# Ranking nanobody variants against a URI-domain protein

The target is a putative endonuclease from Alphaproteobacteria that contains a URI domain.

Target sequence: MEREKQGGWVYIMADRYRGTIYVGSTADLAFRMTQHRKGQGSKFCAEYGLTRLVWMELLPTMQEAMDQEKCVKRWRREWKFALIEKGNPNWCDLFDNILN

Starting binder, a 120-residue nanobody: QVQLVESGGGLVQAGGSLRLSCAASGFTDGIFLMGWYRQAPGKQRELVAAIDTGGGTQYADFVEGRFTISRGNAKNTVYLQMNSLSVEDTAVYYCATFVFLTGLRVRRYWGQGTQVTVSS

Predicted starting complex, target first:
Amino acid sequence: MEREKQGGWVYIMADRYRGTIYVGSTADLAFRMTQHRKGQGSKFCAEYGLTRLVWMELLPTMQEAMDQEKCVKRWRREWKFALIEKGNPNWCDLFDNILN
Amino acid sequence: QVQLVESGGGLVQAGGSLRLSCAASGFTDGIFLMGWYRQAPGKQRELVAAIDTGGGTQYADFVEGRFTISRGNAKNTVYLQMNSLSVEDTAVYYCATFVFLTGLRVRRYWGQGTQVTVSS
């Protein structure tokens, strides 16, 4: 299967506009987002109610996604904000964009 | 075609200083971040320092004020001034750039790396 067999996703969750954010990676974004919405994605996301998907990027391999996650996760908050706002300035929930 | 050229590495005695340089060329999109990562034998590549277009910086905790990242007068050039070097700083140092692409994407580019060796 095309995208999910060989690729990996890096993504950012949030609770609200410029709120608390979480950076993660996964081979299956749709499944991972479903876990997050059920409070089963990470303890941090469940504790702080991070259910809104505000940024994601598909990379050619899962290793590249994991490497990118490690880089972005440690960026300053304002750099993560700039990343999100380049294409999603209002921090809209992008979950519906992955339901295909 | 994009290119990152590092220079300034070498052998230095502990307590000494080096200045690394990185010039980025061939980028048609604006570079969002430039920075330095390092990789010691048997360890994973780790952030050393990064700088944005507005001059905002981030340093790894192990830098402890010893290193300073700066942008050069030439567009897309960064420097890493490394002072009070110790043997633990021995590594290959890589220049990195992050560029925004269309469609919520960010592309990361690496240089070839420059060796820094600190002797006791």

The site on the target spans helical residues including C71, W79, L83 and K86, loop residues W75 and R76, and a strand running from W55 to E57. Numbering is sequential along each chain and follows no antibody scheme.

Every structure, gain and loss here is a computed estimate, not a measurement. Each variant is compared with the template, the best design so far, and mutations always refer to the binder.

## 1. D52P

Does D52P damage the interface?

Prediction: Yes, binding likely suffers badly. In the template, CDR2 residue D52 lies against target W79 and hydrogen-bonds to it. Proline's side chain cannot make that bond and may distort the loop, which could explain why the variant cannot be placed reliably.

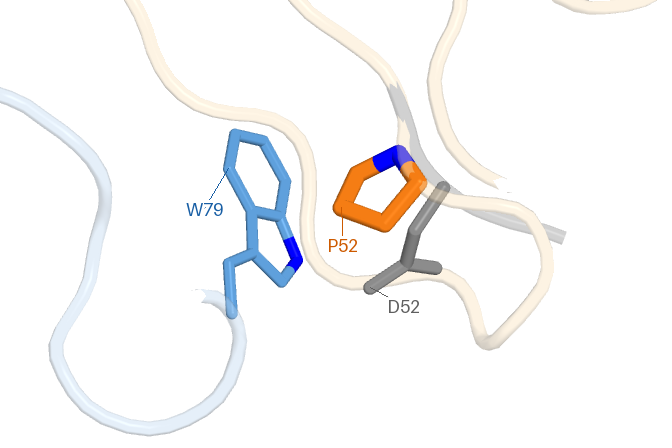
D52P laid onto the template's pose beside target W79, with the old side chain gray, the new one orange and target residues blue. Only one of the repeated predictions is pictured each time, with dashes for its possible hydrogen bonds; the discussion ignores those that don't recur across predictions.

## 2. A50H

Would ordering A50H give a better binder?

Prediction: Yes, a better binder is expected. Both alanine and histidine at this CDR2 position touch target W79, but the larger ring plausibly covers more of the tryptophan. The gain comes even though binder Y37 and Q58 give up some contact. A50H joins the template.

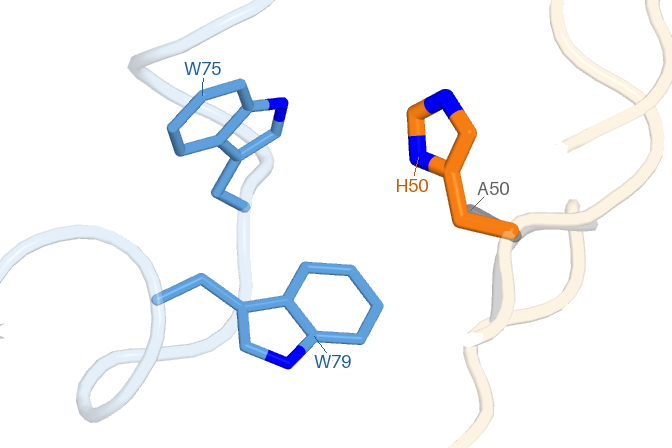
A50H beside target W75 and W79.

## 3. F32L/G54D/L104M

Is F32L/G54D/L104M worse at binding than the template?

Prediction: No, it is modelled as better. In CDR1, L32 keeps phenylalanine's contact with target W75 but releases W79 and A82. CDR2 position 54 makes no lasting contact before or after. In CDR3, M104 retains the backbone hydrogen bond to target W55 and trades contact with M56 for L94. This comparison cannot credit any single mutation, and all three carry forward.

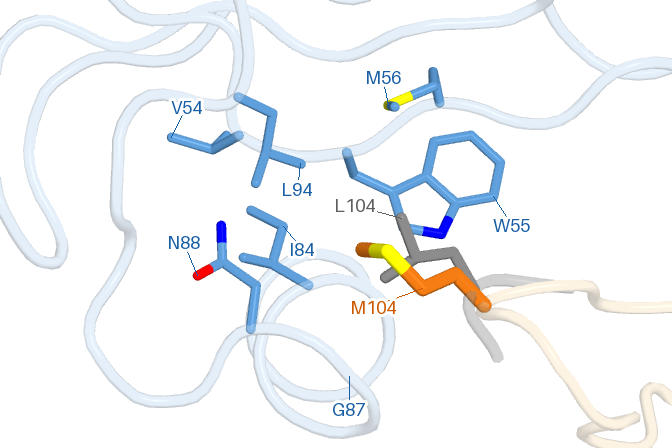
L104M among target W55, M56, G87 and L94.

## 4. F100E

Is F100E likely to harm binding?

Prediction: Yes, likely very harmful. F100 in CDR3 rests against target L83 and K86, whereas the glutamate variant finds no convincing fit. A nearby lysine might seem to invite an acid, but its long hydrocarbon stem and the leucine probably favor a nonpolar partner.

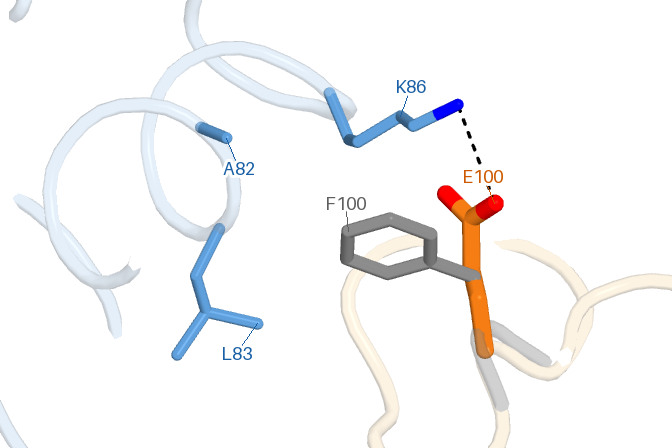
F100E beside target A82, L83 and K86.

## 5. H50A

Does returning to alanine with H50A damage the interface?

Prediction: Yes, binding likely suffers greatly. Alanine still touches target W79, and binder V106 even gains contact with target W55, so the contacts alone do not explain the drop. It does agree with the earlier preference for H50, which stays.

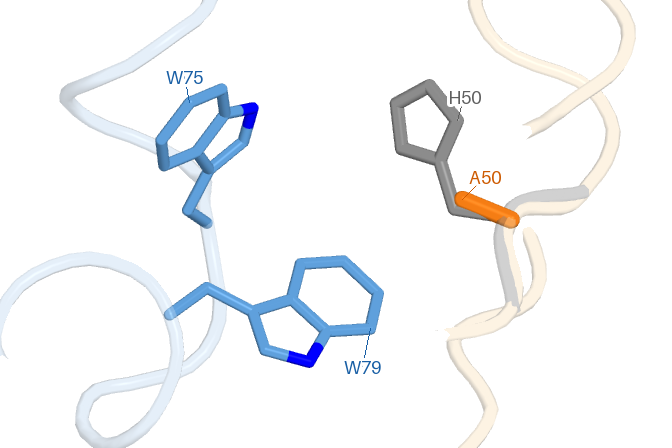
H50A beside target W75 and W79.

## 6. L33V/G56N/V106L

Would L33V/G56N/V106L be a better binder to order?

Prediction: No, a worse binder is expected. Shortening CDR1 residue 33 keeps contact with target W79 but loses W75. In CDR2, N56 leans on target R76, which glycine only grazed. In CDR3, L106 keeps valine's contacts, adding target W75 and a backbone hydrogen bond to Q68. The loss at position 33 may outweigh these additions, but the effects cannot be separated.

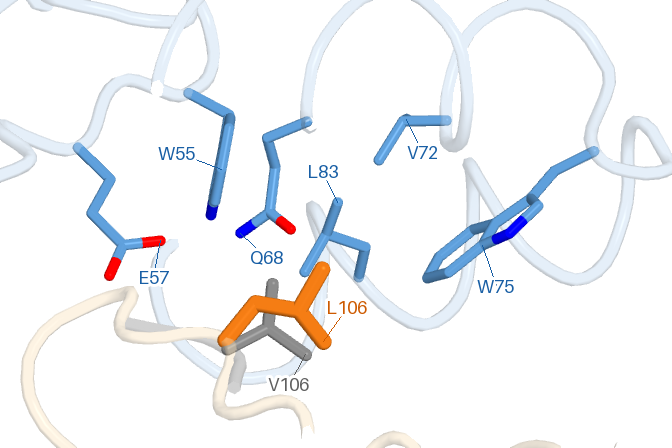
V106L among target E57, Q68, W75 and L83.

## 7. F98L

Does F98L bind less well than the template?

Prediction: Yes, it is computed to be far worse. F98 in CDR3 sits against target C71 and W75, and with leucine no dependable complex emerges. Hydrophobicity alone seems insufficient, so the ring's reach and flat face may matter.

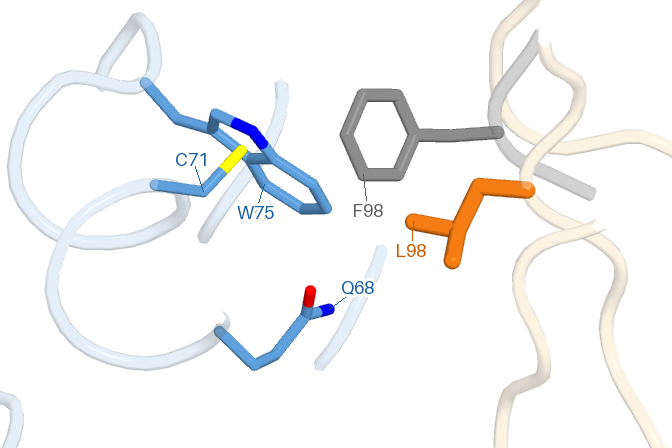
F98L beside target Q68, C71 and W75.

## 8. H50L

Is H50L likely to hurt binding?

Prediction: Yes, likely harmful. Like alanine, leucine keeps contact with target W79 while binder V106 picks up target W55. Its penalty is smaller than alanine's, suggesting that bulk helps but histidine's flat, polar ring suits the tryptophan better.

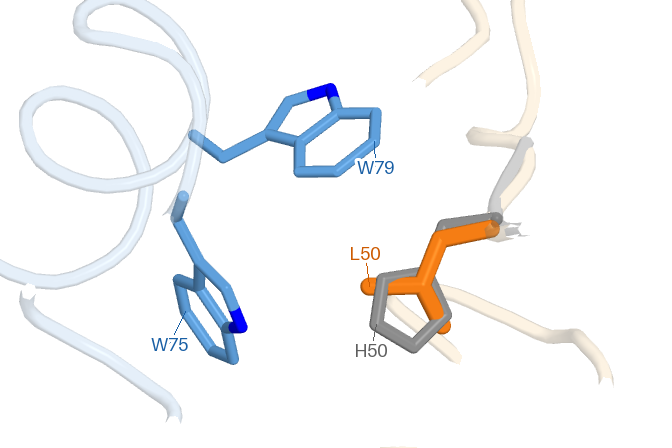
H50L beside target W75 and W79.

## 9. L33F

Would L33F damage the interface?

Prediction: Yes, binding likely suffers severely. Binder L33 touches target W75 and W79, while the phenylalanine variant has no trustworthy placement. The ring may crowd the tryptophans. Since valine falls short of target W75, leucine looks well sized for this space.

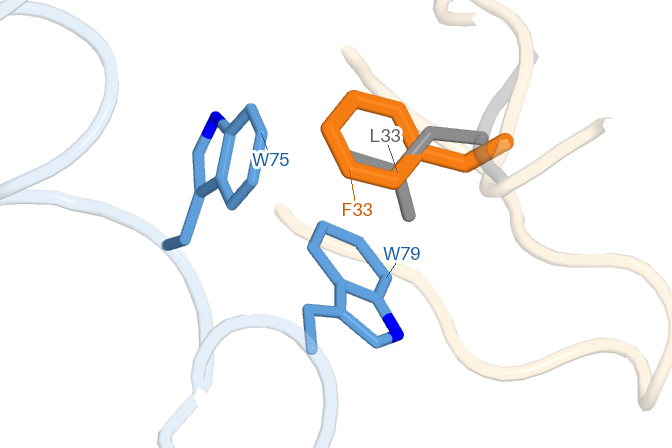
L33F beside target W75 and W79.

## 10. V106H

Would ordering V106H improve on the template?

Prediction: No, expect a much worse binder. Binder V106 meets target L83 with its side chain and hydrogen-bonds to target E57 through its backbone. Histidine leaves the binding mode unresolved, perhaps because a larger, polar group fits poorly beside the leucine.

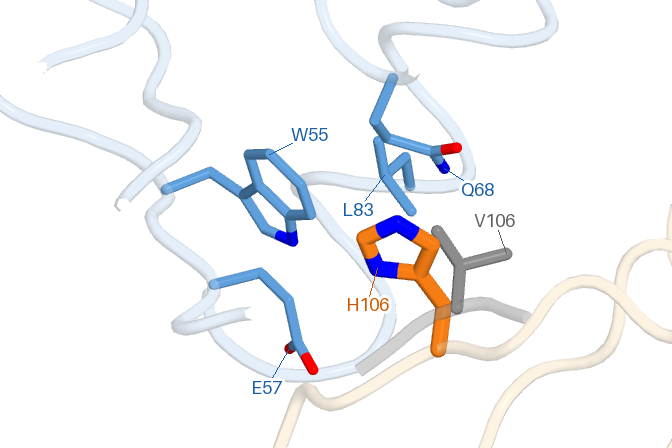
V106H among target W55, E57, Q68 and L83.

## 11. M104L

Is M104L worse at binding than the template?

Prediction: Yes, it is modelled as worse. Methionine touches target W55, G87 and L94, with a backbone hydrogen bond to W55. Leucine here touches only target K86 and G87, and a new salt bridge from binder R107 to target E57 apparently does not compensate. This isolated reversal supports keeping M104, whose flexible chain may settle in more easily.

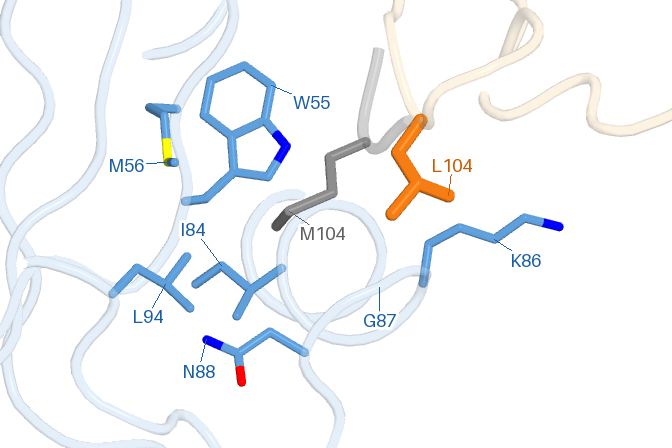
M104L among target W55, K86, G87 and L94.

## 12. G56R

Is G56R likely to be harmful to binding?

Prediction: No, likely beneficial. Glycine only brushes target R76 and W79, whereas arginine lies along R76 and E78 and forms a salt bridge with E78. These gains presumably outweigh repulsion from the target's nearby arginine. G56R enters the template.

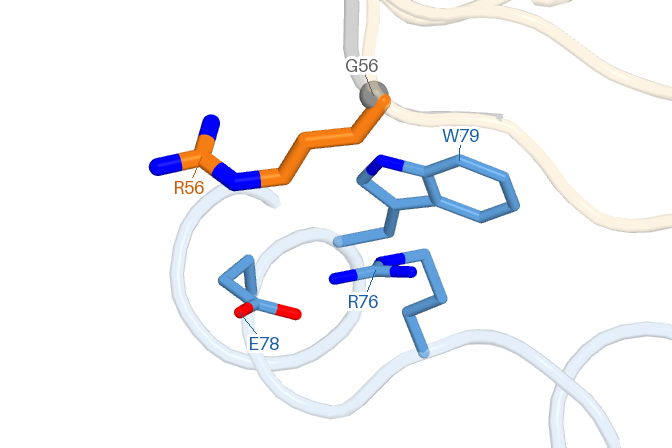
G56R beside target R76, E78 and W79.

## 13. V106N

Does V106N weaken the interface?

Prediction: Yes, binding likely drops sharply. Valine's contacts with target L83 and E57 give way to an uncertain arrangement. Asparagine is close to valine in size, so polarity is a likelier problem than bulk.

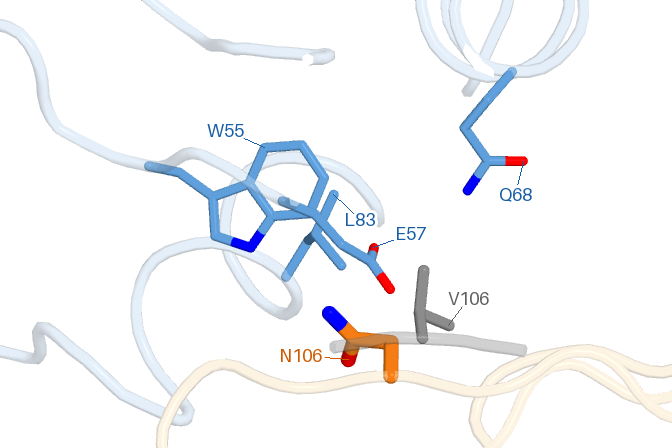
V106N among target W55, E57, Q68 and L83.

## 14. F98E/F100W/G103A

Would ordering F98E/F100W/G103A give a better binder?

Prediction: No, a worse binder is expected. All three mutations lie in CDR3. E98 keeps contact with target W75 but loses C71, while W100 covers target A82, L83 and K86 as phenylalanine does. Unlike glycine, A103 engages target K86 and forms a backbone hydrogen bond with G87. Burying charge at position 98 is a plausible cost, though it is not tested alone and contacts also shift elsewhere.

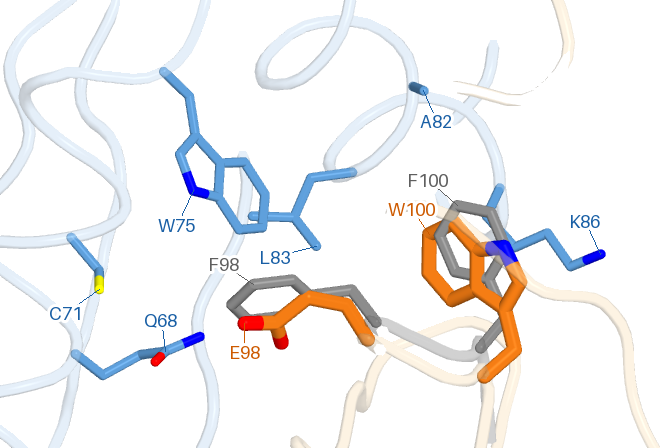
F98E/F100W among target C71, W75, A82, L83 and K86.

## 15. D52M

Is D52M a poorer binder than the template?

Prediction: Yes, it is computed to be far poorer. Aspartate's hydrogen bond to target W79 is again at stake, and no credible complex forms. Methionine lacks proline's backbone constraint, so their shared failure suggests that the short, hydrogen-bonding side chain itself matters.

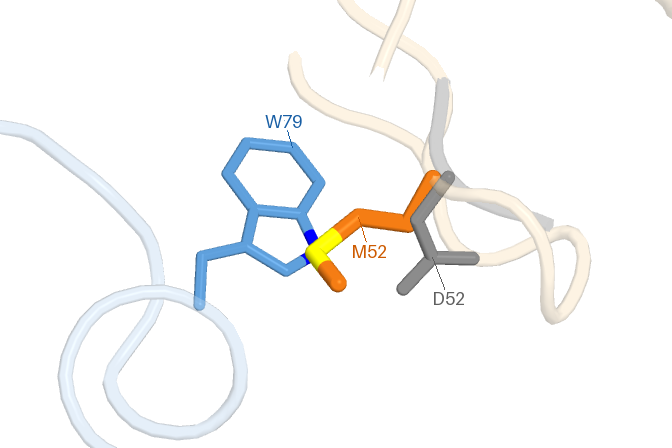
D52M laid onto the template's pose beside target W79.

## 16. G103P

Is G103P likely to impair binding?

Prediction: No, likely beneficial. Glycine has no persistent contact, but proline rests on target K86 and makes a backbone-to-backbone hydrogen bond with G87, as alanine did. Proline may also steady CDR3 in its bound shape. Although binder M104 loses contact with target L94, G103P carries forward.

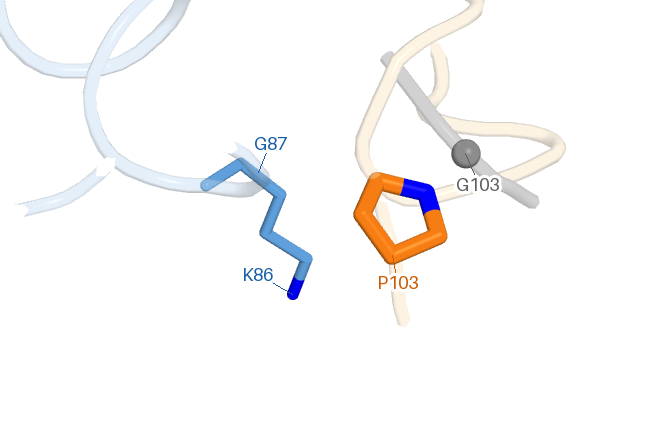
G103P beside target K86 and G87.

## 17. L32I

Does L32I damage the interface?

Prediction: Yes, binding likely suffers. Leucine reaches target W75, whereas isoleucine makes no consistent contact. The two are isomers, so branching closer to the backbone probably leaves the side chain poorly placed.

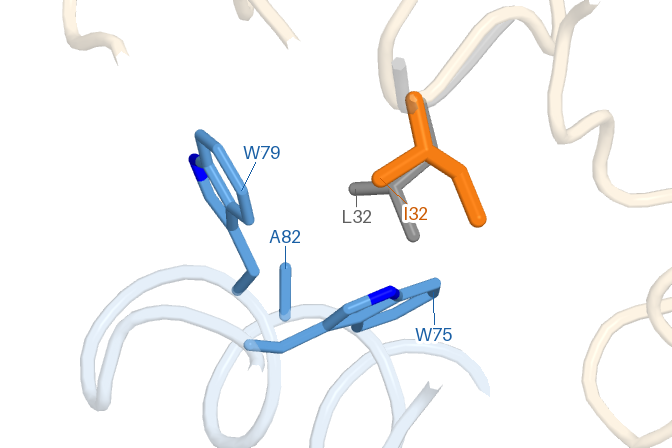
L32I beside target W75, W79 and A82.

## 18. V106Q

Would choosing V106Q give a better binder?

Prediction: No, expect a much worse one. Glutamine keeps contact with target L83 and adds W55, but valine's backbone hydrogen bond to target E57 disappears. Binder F98, M104 and R105 also lose their packing against target C71, W55 and E57, respectively. Despite new contacts elsewhere, the longer polar side chain seems to unsettle CDR3.

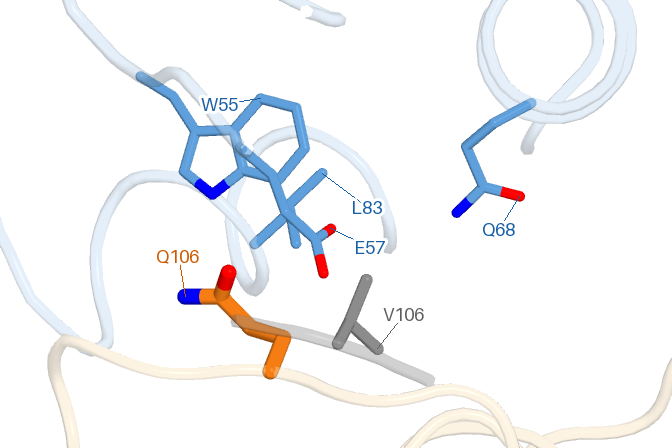
V106Q among target W55, E57, Q68 and L83.

## What this target wants from a binder

The best design is variant 16, carrying F32L/A50H/G54D/G56R/G103P/L104M. It is predicted to bind far better than the start, with moderate confidence in its modelled interface.

Final sequence: QVQLVESGGGLVQAGGSLRLSCAASGFTDGILLMGWYRQAPGKQRELVAHIDTDGRTQYADFVEGRFTISRGNAKNTVYLQMNSLSVEDTAVYYCATFVFLTPMRVRRYWGQGTQVTVSS

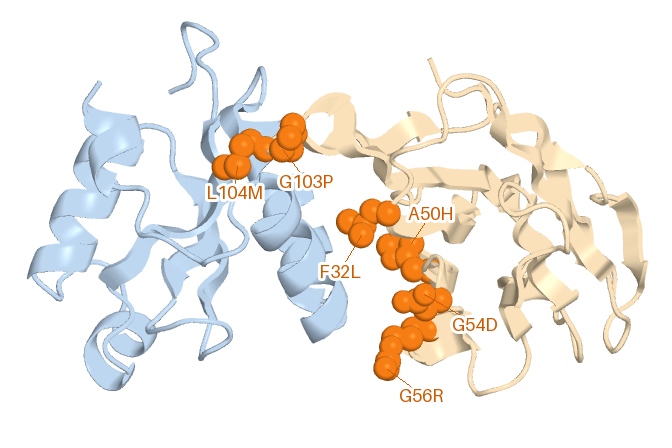
The final complex, with the target pale blue, the binder pale orange and side chains that differ from the start as orange spheres.

Around target W75 and W79, the predictions favor closely fitted binder side chains: leucines at 32 and 33, histidine at 50, a hydrogen-bonding aspartate at 52 and phenylalanine at 98. Alongside them, binder R56 pairs with target E78, while binder T57 and Q58, never varied, supply hydrogen bonds.

Along target L83, K86 and G87 and the W55 to E57 strand, they favor nonpolar CDR3 side chains backed by main-chain hydrogen bonds: an aromatic ring at 100, proline at 103, methionine at 104 and a compact valine at 106.

They disfavor polar residues at binder position 106, an acid at 100, extra bulk at 33, and loss of the rings at 50 and 98 or the aspartate at 52. Even conservative swaps deserve caution, since shape appears to matter along with hydrophobicity.